CENP-X is a small histone-fold protein that works alongside CENP-S at centromeres and in DNA repair. The part of it facing this antibody is a mostly helical surface that poses a mixed chemical problem. Leucines, methionine, valine and phenylalanine offer greasy ground that rewards burial, but glutamates, an aspartate, an arginine and a lysine are threaded among them. A binder therefore has to cover hydrophobic surface while meeting charges of both signs. Everything below, from the shapes of the complexes to the verdicts on binding, was computed; none of it was measured at the bench.

Target, CENP-X: MAEKDEEICFKKDTISKLLSSLFKEDKTKLSGDAVLLMAEMLKVFVQEAAVRSQKQAESEDCDQVDIEHFEKILPQLLLDF

Starting antibody Fv, heavy chain (HC) and light chain (LC): VH: EVKLLESGPGLVQPSQTLSLTCTVSGFPFFLGKNSWVRQPPGKGLEWIAAIGADDTKSYNSALKSRLSINRDTSKSQVFLKMNSLQTEDTAIYFCTRNEPFYPLPYWGPGTMVTVSS VL: DIQMTQSPPSLSASLGDKVTITCQASQDIGGYLAWYQQKPGKAPRQLIRYTDILLLGTPSRFSGSGSGRDFSFSISNVASEDIASYYCLQTKSGFTFGAGTKLEIK

Predicted complex (target, then binder):
């Protein structure tokens, strides 16, 4: 389904299935609010990774964000999350 | 969007205990910290206390002996108590929230507390 | 505890000027510094986080710089809507606001 830029987000069904696939008990349920929280957290993390990796590439005079730029910023990004 | 709303007594007398409540509404982000910040009339901002998602509490060292911060996640509320009020504690008290990567992006409108006999 | 020394306490500028506000931390805070704008009777609004990252909606004429202990906040091409008080906040250990800078337009 096509979305506007301000509506770009992870699909709730994908997050729900991923989380549920790791439960040891078949009867364990997952609330909709828990799925929404997790989807939002992941979106915020990816958005910050984009901001920091772009700044890293720019400081190295690169027009392309590459894996090395992510590798340089990820350790601090994880600590800040 | 997270929204924060403070409620408090308005007018209190010196030596009494201040009790403030912050009600959080909207889509809550429980991984962040909730903070209280105050501002005396015509003066600057002073951070006073915070409580994290894991109940870790922190206080402004100058005020710590008089402060207690708590929360009730079932009611989406954060509470601040301040003992032994003085007239210098007169201020607008703001509830605010720290989010991942964003220190204090969400603020309530503030509640005025006047400490006067 | 980390102290923040903000200067100047007040500024008067003409429209179109560039103004600069500074904050100095009592110890190394890396890049953990944010800038807030507060208009009279309103709650503060975050403009800049992590030294120089503008929040969505912050005009590009606002900028931040610095590292370690010494930080600057600048407004280029000052506009009438920039009349406000400005505060830095260190977030390395605890939270400490600078004393604030009141910006007025001549």

Residues are numbered sequentially along each chain, not by an antibody scheme. The starting Fv was the first reference.

### Mutant 1

Four changes came together: HC Pro100Ile + HC Phe101Leu + LC Tyr32Asn + LC Ile53Met. In the reference, HC Pro100 lay against target Met41 and Phe81, and HC Phe101 was buried among Val44, Phe45, Glu48, Leu77, Asp80 and Phe81. LC Tyr32 hydrogen-bonded to Gln76 and Asp80, while LC Ile53 covered Val51.

The mutant ranked about level with the reference, which stayed in place. In the shifted model, HC Leu101 kept only Glu48 and Phe81 as packing partners, though its backbone now hydrogen-bonded with that of Asp80. HC Ile100 touched Phe81 alone, LC Asn32 rested on Gln76, and LC Met53 stayed on Val51. LC Tyr50 newly reached Arg52 and Lys55, which may have offset the packing lost at position 101.

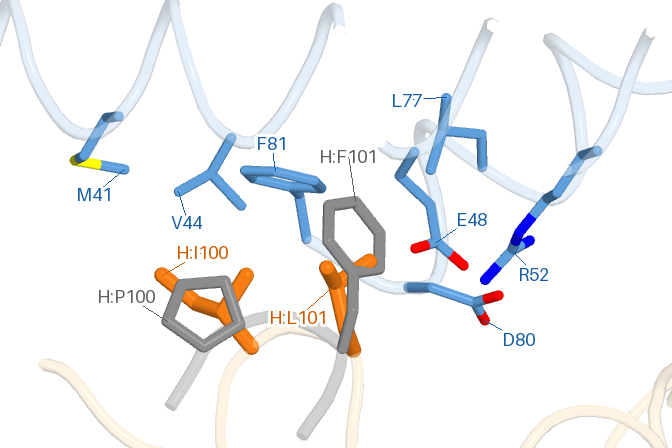
HC Phe101Leu and HC Pro100Ile, with the old side chains in gray, the new ones in orange and target residues, including Met41, Val44, Leu77 and Phe81, in blue. The close-ups each come from a single predicted structure, whose polar contacts are dashed; the description keeps to bonds found in a majority of the models.

### Mutant 2

This mutant combined HC Pro103Ser + LC Tyr32Ser + LC Lys92Tyr. HC Pro103, in CDR-H3, and LC Lys92, in CDR-L3, had no steady contact with the target. LC Tyr32, in CDR-L1, held its hydrogen bonds to Gln76 and Asp80 and also packed against Asp80.

The predicted effect was positive, and this mutant became the reference. LC Ser32 kept only a faint touch on Gln76 and Asp80, but LC Tyr92 now lay on Gln76 and hydrogen-bonded to it through its own backbone. The pose moved as well: LC Tyr50 reached Arg52 and Lys55, and HC Phe101 gained a backbone hydrogen bond with Asp80, while HC Leu31 left Met41 and LC Ile53 left Val51. A plausible reading is that an aromatic residue at LC 92 took over the Gln76 side of the site, though the three changes cannot be separated.

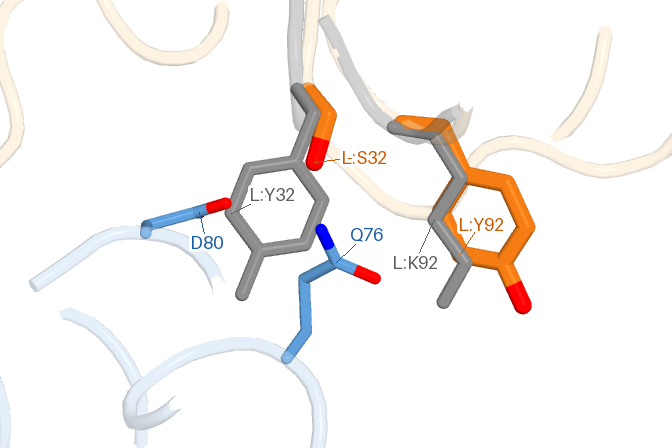
LC Tyr32Ser and LC Lys92Tyr near target Gln76 and Asp80, with the old binder laid onto the new pose.

### Mutant 3

The changes were HC Phe29Leu + LC Tyr50Glu + LC Tyr92Arg. HC Phe29, in CDR-H1, packed against target Leu37 and Glu40. LC Tyr50, in CDR-L2, covered Arg52 and Lys55, and LC Tyr92 was engaged with Gln76.

The mutant was predicted to bind far worse, and the reference stood. No reliable placement emerged for the new side chains, so their contacts cannot be described. Glu50 would bring a negative charge towards two basic residues, yet that evidently did not make up for losing three aromatic rings at once. Which loss mattered most is not resolved here.

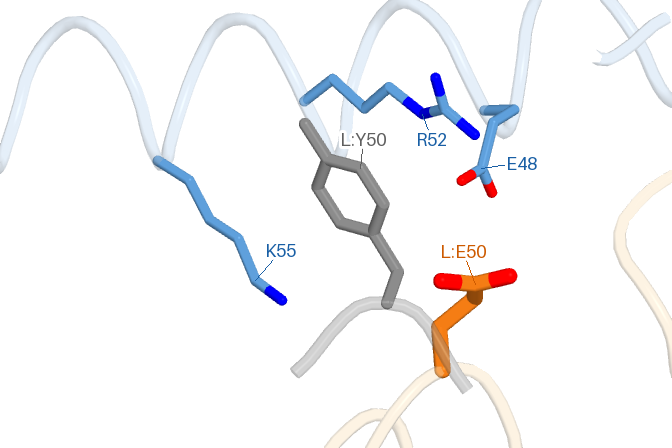
LC Tyr50Glu, drawn with target Glu48, Arg52 and Lys55.

### Mutant 4

Here HC Phe29Ile + HC Phe101Gln + LC Asp52Leu were introduced. HC Phe29 still sat on Leu37 and Glu40, and HC Phe101 still filled its pocket from Val44 to Phe81. LC Asp52 formed a salt bridge with target Lys55.

The combination was predicted to be severely damaging and was not carried forward. The model gave no trustworthy position for the antibody, leaving no new contacts to read. A likely contributor is polar Gln101 in a largely hydrophobic pocket, but the loss of charge at LC 52 and of the ring at HC 29 came with it.

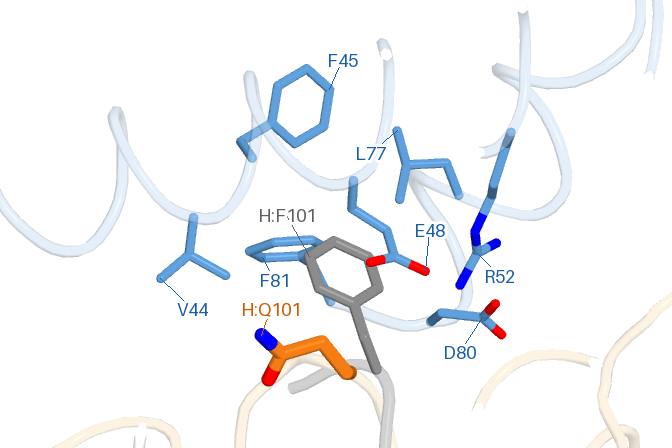
HC Phe101Gln, with target Val44, Phe45, Leu77 and Phe81 among the residues drawn.

### Mutant 5

A single change, HC Phe101Leu, was made in the reference. The phenylalanine packed against Val44, Phe45, Glu48, Leu77, Asp80 and Phe81, and its backbone hydrogen-bonded with that of Asp80.

This mutant was expected to be a weaker binder, so the reference was kept. Leu101 retained the backbone hydrogen bond and its contacts with Glu48 and Phe81, but the rest of the packing disappeared. Because nothing else was altered, the drop points to this position: leucine is hydrophobic too, but probably too small to fill the space the ring occupied.

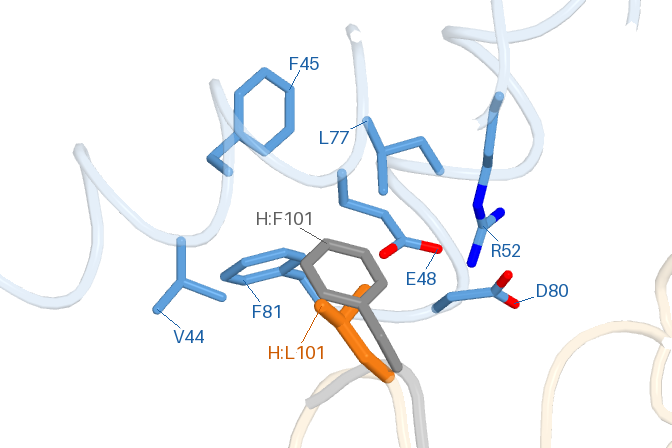
HC Phe101Leu alone, with target Val44, Phe45, Glu48, Leu77 and Phe81 among the residues drawn.

### Mutant 6

Four changes were joined: HC Phe29Leu + LC Ser32Ala + LC Arg49Leu + LC Tyr92Leu. HC Phe29 and LC Tyr92 had the contacts already described, and LC Ser32 brushed Gln76 and Asp80. LC Arg49, a framework residue, made a salt bridge with target Glu48, although it also sat near the like-charged Arg52.

The mutant ranked far lower, and the reference was unchanged. Its binding mode was not predicted with any confidence. Replacing Arg49 with leucine would leave Glu48 without its charged partner, which may have contributed, but two aromatic residues went at the same time and no share can be assigned.

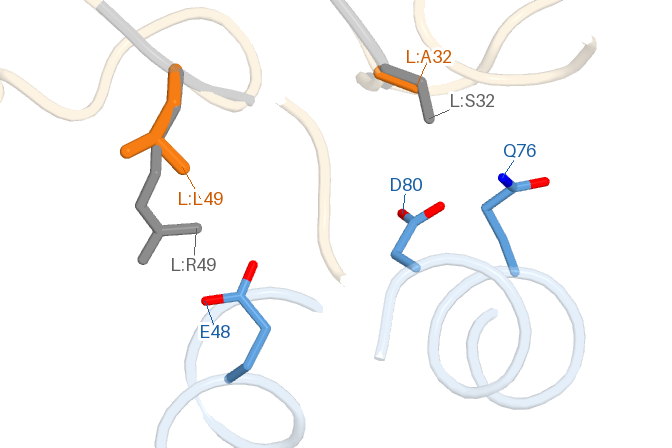
LC Arg49Leu and LC Ser32Ala near target Glu48, Gln76 and Asp80, with the mutant laid onto the earlier pose.

### Mutant 7

LC Tyr50Asn was tested by itself. The tyrosine lay over target Arg52 and Lys55.

The single change was predicted to be strongly damaging, and the reference held. The modelled complex was too uncertain to show what Asn50 touched. Asparagine is polar but small and has no ring, so it probably could not cover the two long basic side chains as tyrosine did.

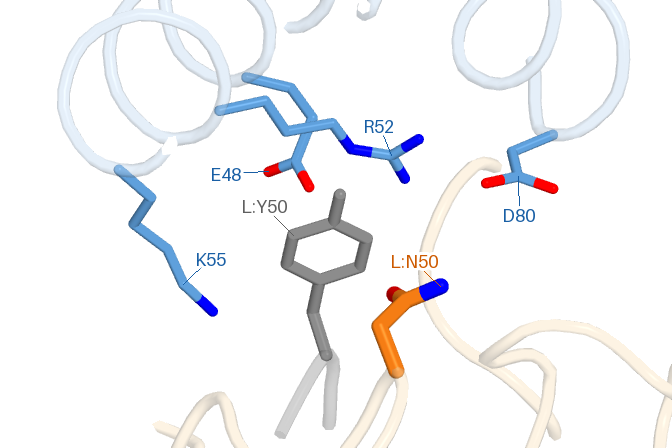
LC Tyr50Asn, drawn with target Glu48, Arg52, Lys55 and Asp80.

### Mutant 8

The only change was HC Phe29Tyr, at the CDR-H1 residue packed against Leu37 and Glu40. It adds a hydroxyl group and keeps the ring.

The change was predicted to be tolerated: the mutant ranked level with the reference, which was retained. Tyr29 made only light contact with Leu37 and Glu40. That thinner contact would suggest some loss, so the contacts do not explain the even result.

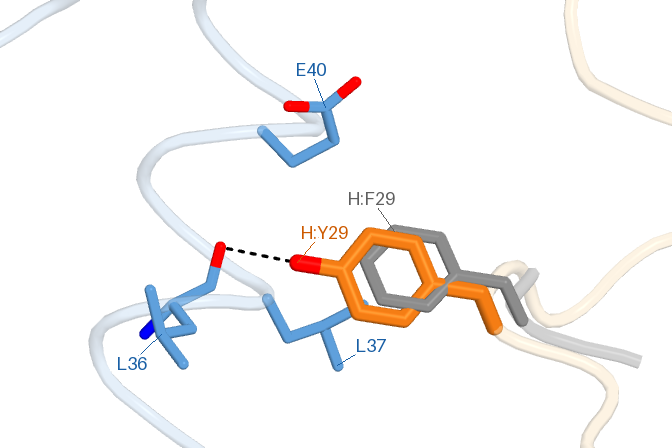
HC Phe29Tyr beside target Leu36, Leu37 and Glu40.

### Mutant 9

LC Tyr92Ile isolated the CDR-L3 position where tyrosine packed on Gln76 and hydrogen-bonded to it through the backbone.

The mutant was predicted to bind worse, and the reference remained. Ile92 only grazed Gln76, and the backbone hydrogen bond was gone. Isoleucine is hydrophobic but lacks the broad, partly polar ring of tyrosine, which likely made it a poorer match for the polar glutamine.

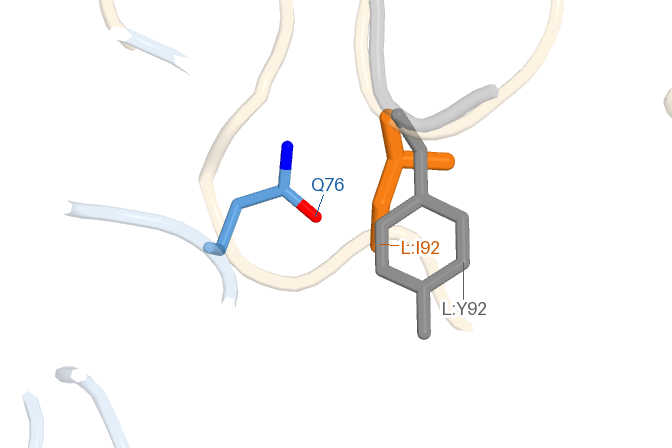
LC Tyr92Ile next to target Gln76.

### Mutant 10

This mutant carried HC Phe30Trp + HC Pro100Glu + HC Phe101Tyr + LC Asp52Tyr. HC Phe30 packed on Glu40 and Met41, HC Pro100 on Phe81, and HC Phe101 in its pocket; LC Asp52 was paired with Lys55.

It ranked far below the reference and was dropped. Again, no dependable pose was available. Exchanging Asp52 for tyrosine would remove the negative charge facing Lys55, one possible cause among four. The result therefore does not show whether tyrosine alone would be acceptable at HC 101.

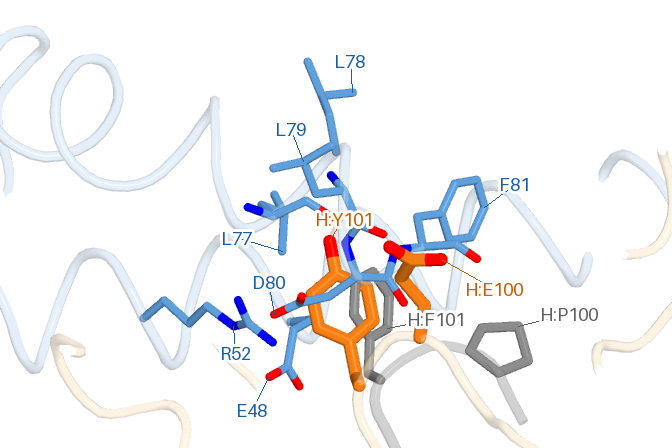
HC Phe101Tyr and HC Pro100Glu near target Glu48, Leu77, Asp80 and Phe81, with the mutant laid onto the earlier pose.

### Mutant 11

The changes were HC Gly52Ala + HC Asp55Gly in CDR-H2 and HC Leu104Phe in CDR-H3. None of the three original residues had a steady contact with the target.

The predicted effect was neutral, and the reference stayed. The replacements also made no steady contact, which fits the lack of any shift.

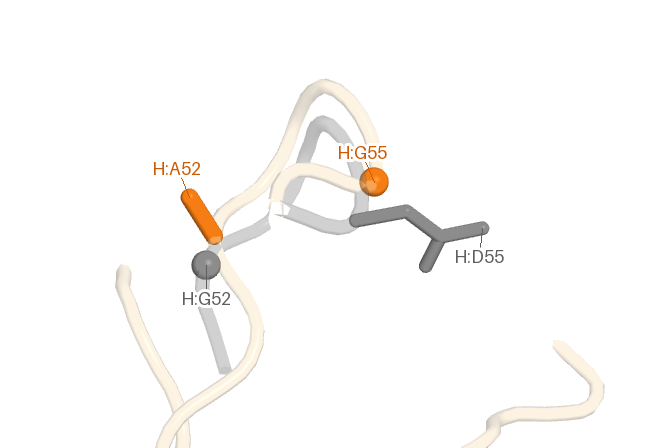
HC Gly52Ala and HC Asp55Gly, with no target residue close enough to be drawn.

### Mutant 12

LC Ser93Arg changed the residue next to LC Tyr92. Serine had no steady contact with the target.

The change was predicted to be advantageous, and the mutant became the new reference. Arg93 formed a hydrogen bond to Gln76. Arginine is longer than serine and rich in hydrogen-bonding groups, so it could plausibly engage a polar residue that serine did not.

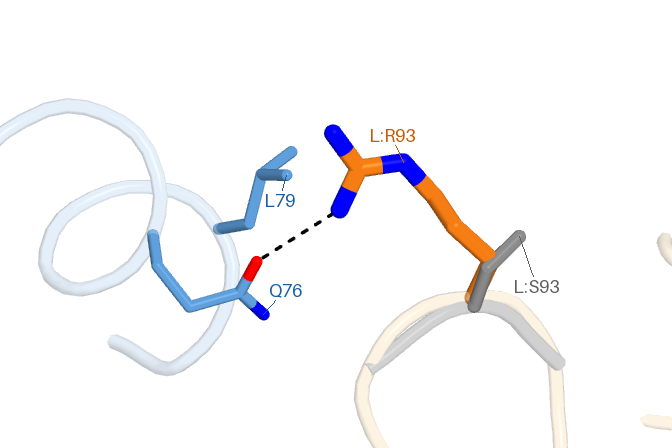
LC Ser93Arg near target Gln76 and Leu79.

### Mutant 13

Four changes arrived together: HC Leu31Pro + HC Lys57Thr + HC Leu104Phe + LC Gly31Leu. HC Leu31 packed on target Leu37; the other three residues had no steady contact.

This mutant was expected to be a stronger binder and replaced the reference. HC Pro31 touched both Leu37 and Met41, LC Leu31 packed against Lys55, and HC Phe30 gained contact with Glu40. HC Thr57 and HC Phe104 stayed clear of the target. The added nonpolar contact may underlie the gain, but no single change can be credited.

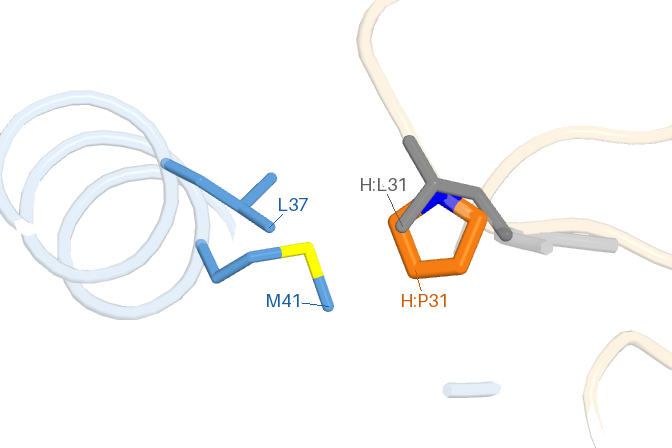
HC Leu31Pro beside target Leu37 and Met41.

### Mutant 14

HC Gly52Ser placed a small polar side chain in CDR-H2, where glycine had no steady contact with the target.

The mutant ranked on a par with the reference, which was kept. Ser52 also stayed out of contact, consistent with a position outside the interface.

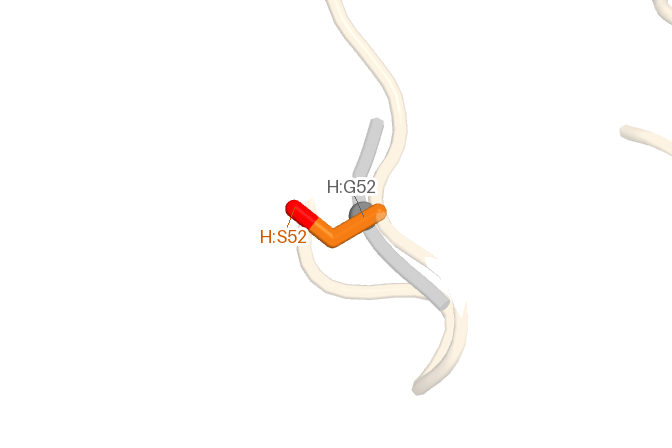
HC Gly52Ser, with no target residue close enough to be drawn.

### Mutant 15

HC Phe101Leu returned, now in the improved background. Phe101 still had its six packing partners and its backbone hydrogen bond with Asp80.

The predicted effect was negative once more, and the reference was not replaced. Leu101 kept Glu48, Phe81 and the backbone hydrogen bond but lost the other packing. HC Phe29 gained contact with Leu36, evidently without compensating. The smaller side chain remains the likeliest reason.

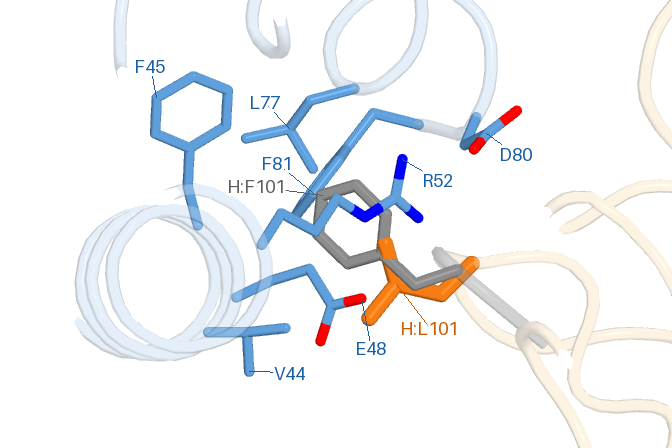
HC Phe101Leu in the later background, with target Val44, Phe45, Glu48, Leu77 and Phe81 among the residues drawn.

### Mutant 16

The changes were HC Ala53Ser + HC Asp55Gly + LC Leu33Val. All three original residues lacked steady target contact.

The mutant was predicted to bind about as well as the reference, which stayed unchanged. The new residues made no steady contact either, in keeping with the flat result.

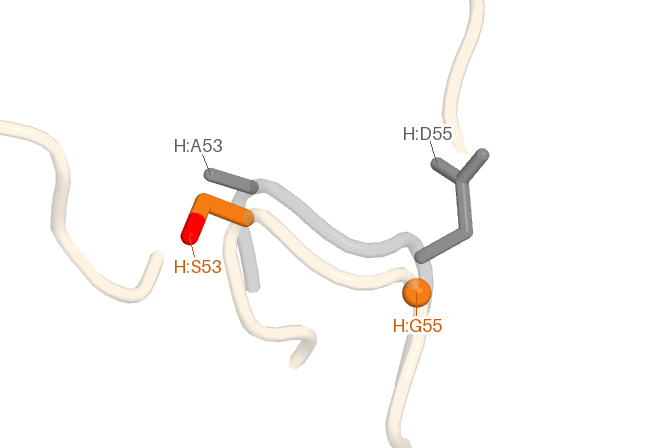
HC Ala53Ser and HC Asp55Gly, with no target residue close enough to be drawn.

### The final design

Mutant 13 finished as the best design and was predicted to bind far better than the starting Fv, with moderate confidence in its modelled interface.

Final antibody Fv: VH: EVKLLESGPGLVQPSQTLSLTCTVSGFPFFPGKNSWVRQPPGKGLEWIAAIGADDTTSYNSALKSRLSINRDTSKSQVFLKMNSLQTEDTAIYFCTRNEPFYSFPYWGPGTMVTVSS VL: DIQMTQSPPSLSASLGDKVTITCQASQDIGLSLAWYQQKPGKAPRQLIRYTDILLLGTPSRFSGSGSGRDFSFSISNVASEDIASYYCLQTYRGFTFGAGTKLEIK

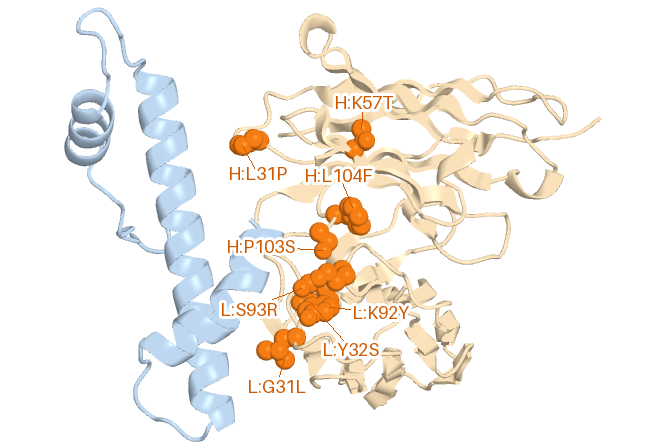
The whole final complex, with the target in pale blue, the binder in pale orange and the side chains that differ from the start shown as orange spheres.

### What this target wants from a binder

The predictions favor a large aromatic residue at HC 101, set among Val44, Phe45, Leu77 and Phe81. Leucine there ranked worse in both single tests; its even result in mutant 1 came with three other changes and a shifted pose. LC 50 calls for tyrosine over Arg52 and Lys55, since asparagine alone was predicted to be severely damaging. LC 92 also favors tyrosine, against Gln76, with isoleucine a poorer substitute. Beside it, arginine at LC 93 adds a predicted hydrogen bond to the same glutamine.

HC 29 accepts phenylalanine or tyrosine; its aliphatic versions appeared only in poorly ranked combinations, so their own cost is unknown. Nonpolar residues at HC 31 and LC 31 look helpful, but proline and leucine there were tested only together. The opposite-charge pairs, LC Arg49 with Glu48 and LC Asp52 with Lys55, seem worth keeping, though neither was tested alone. HC 52, 53 and 55 lie away from the target, and changing them made no predicted difference.

What the predictions advise against is shrinking the aromatic residues at HC 101, LC 50 and LC 92, and, more tentatively, putting polar or charged groups into the hydrophobic pocket or removing charges that face an opposite charge on the target.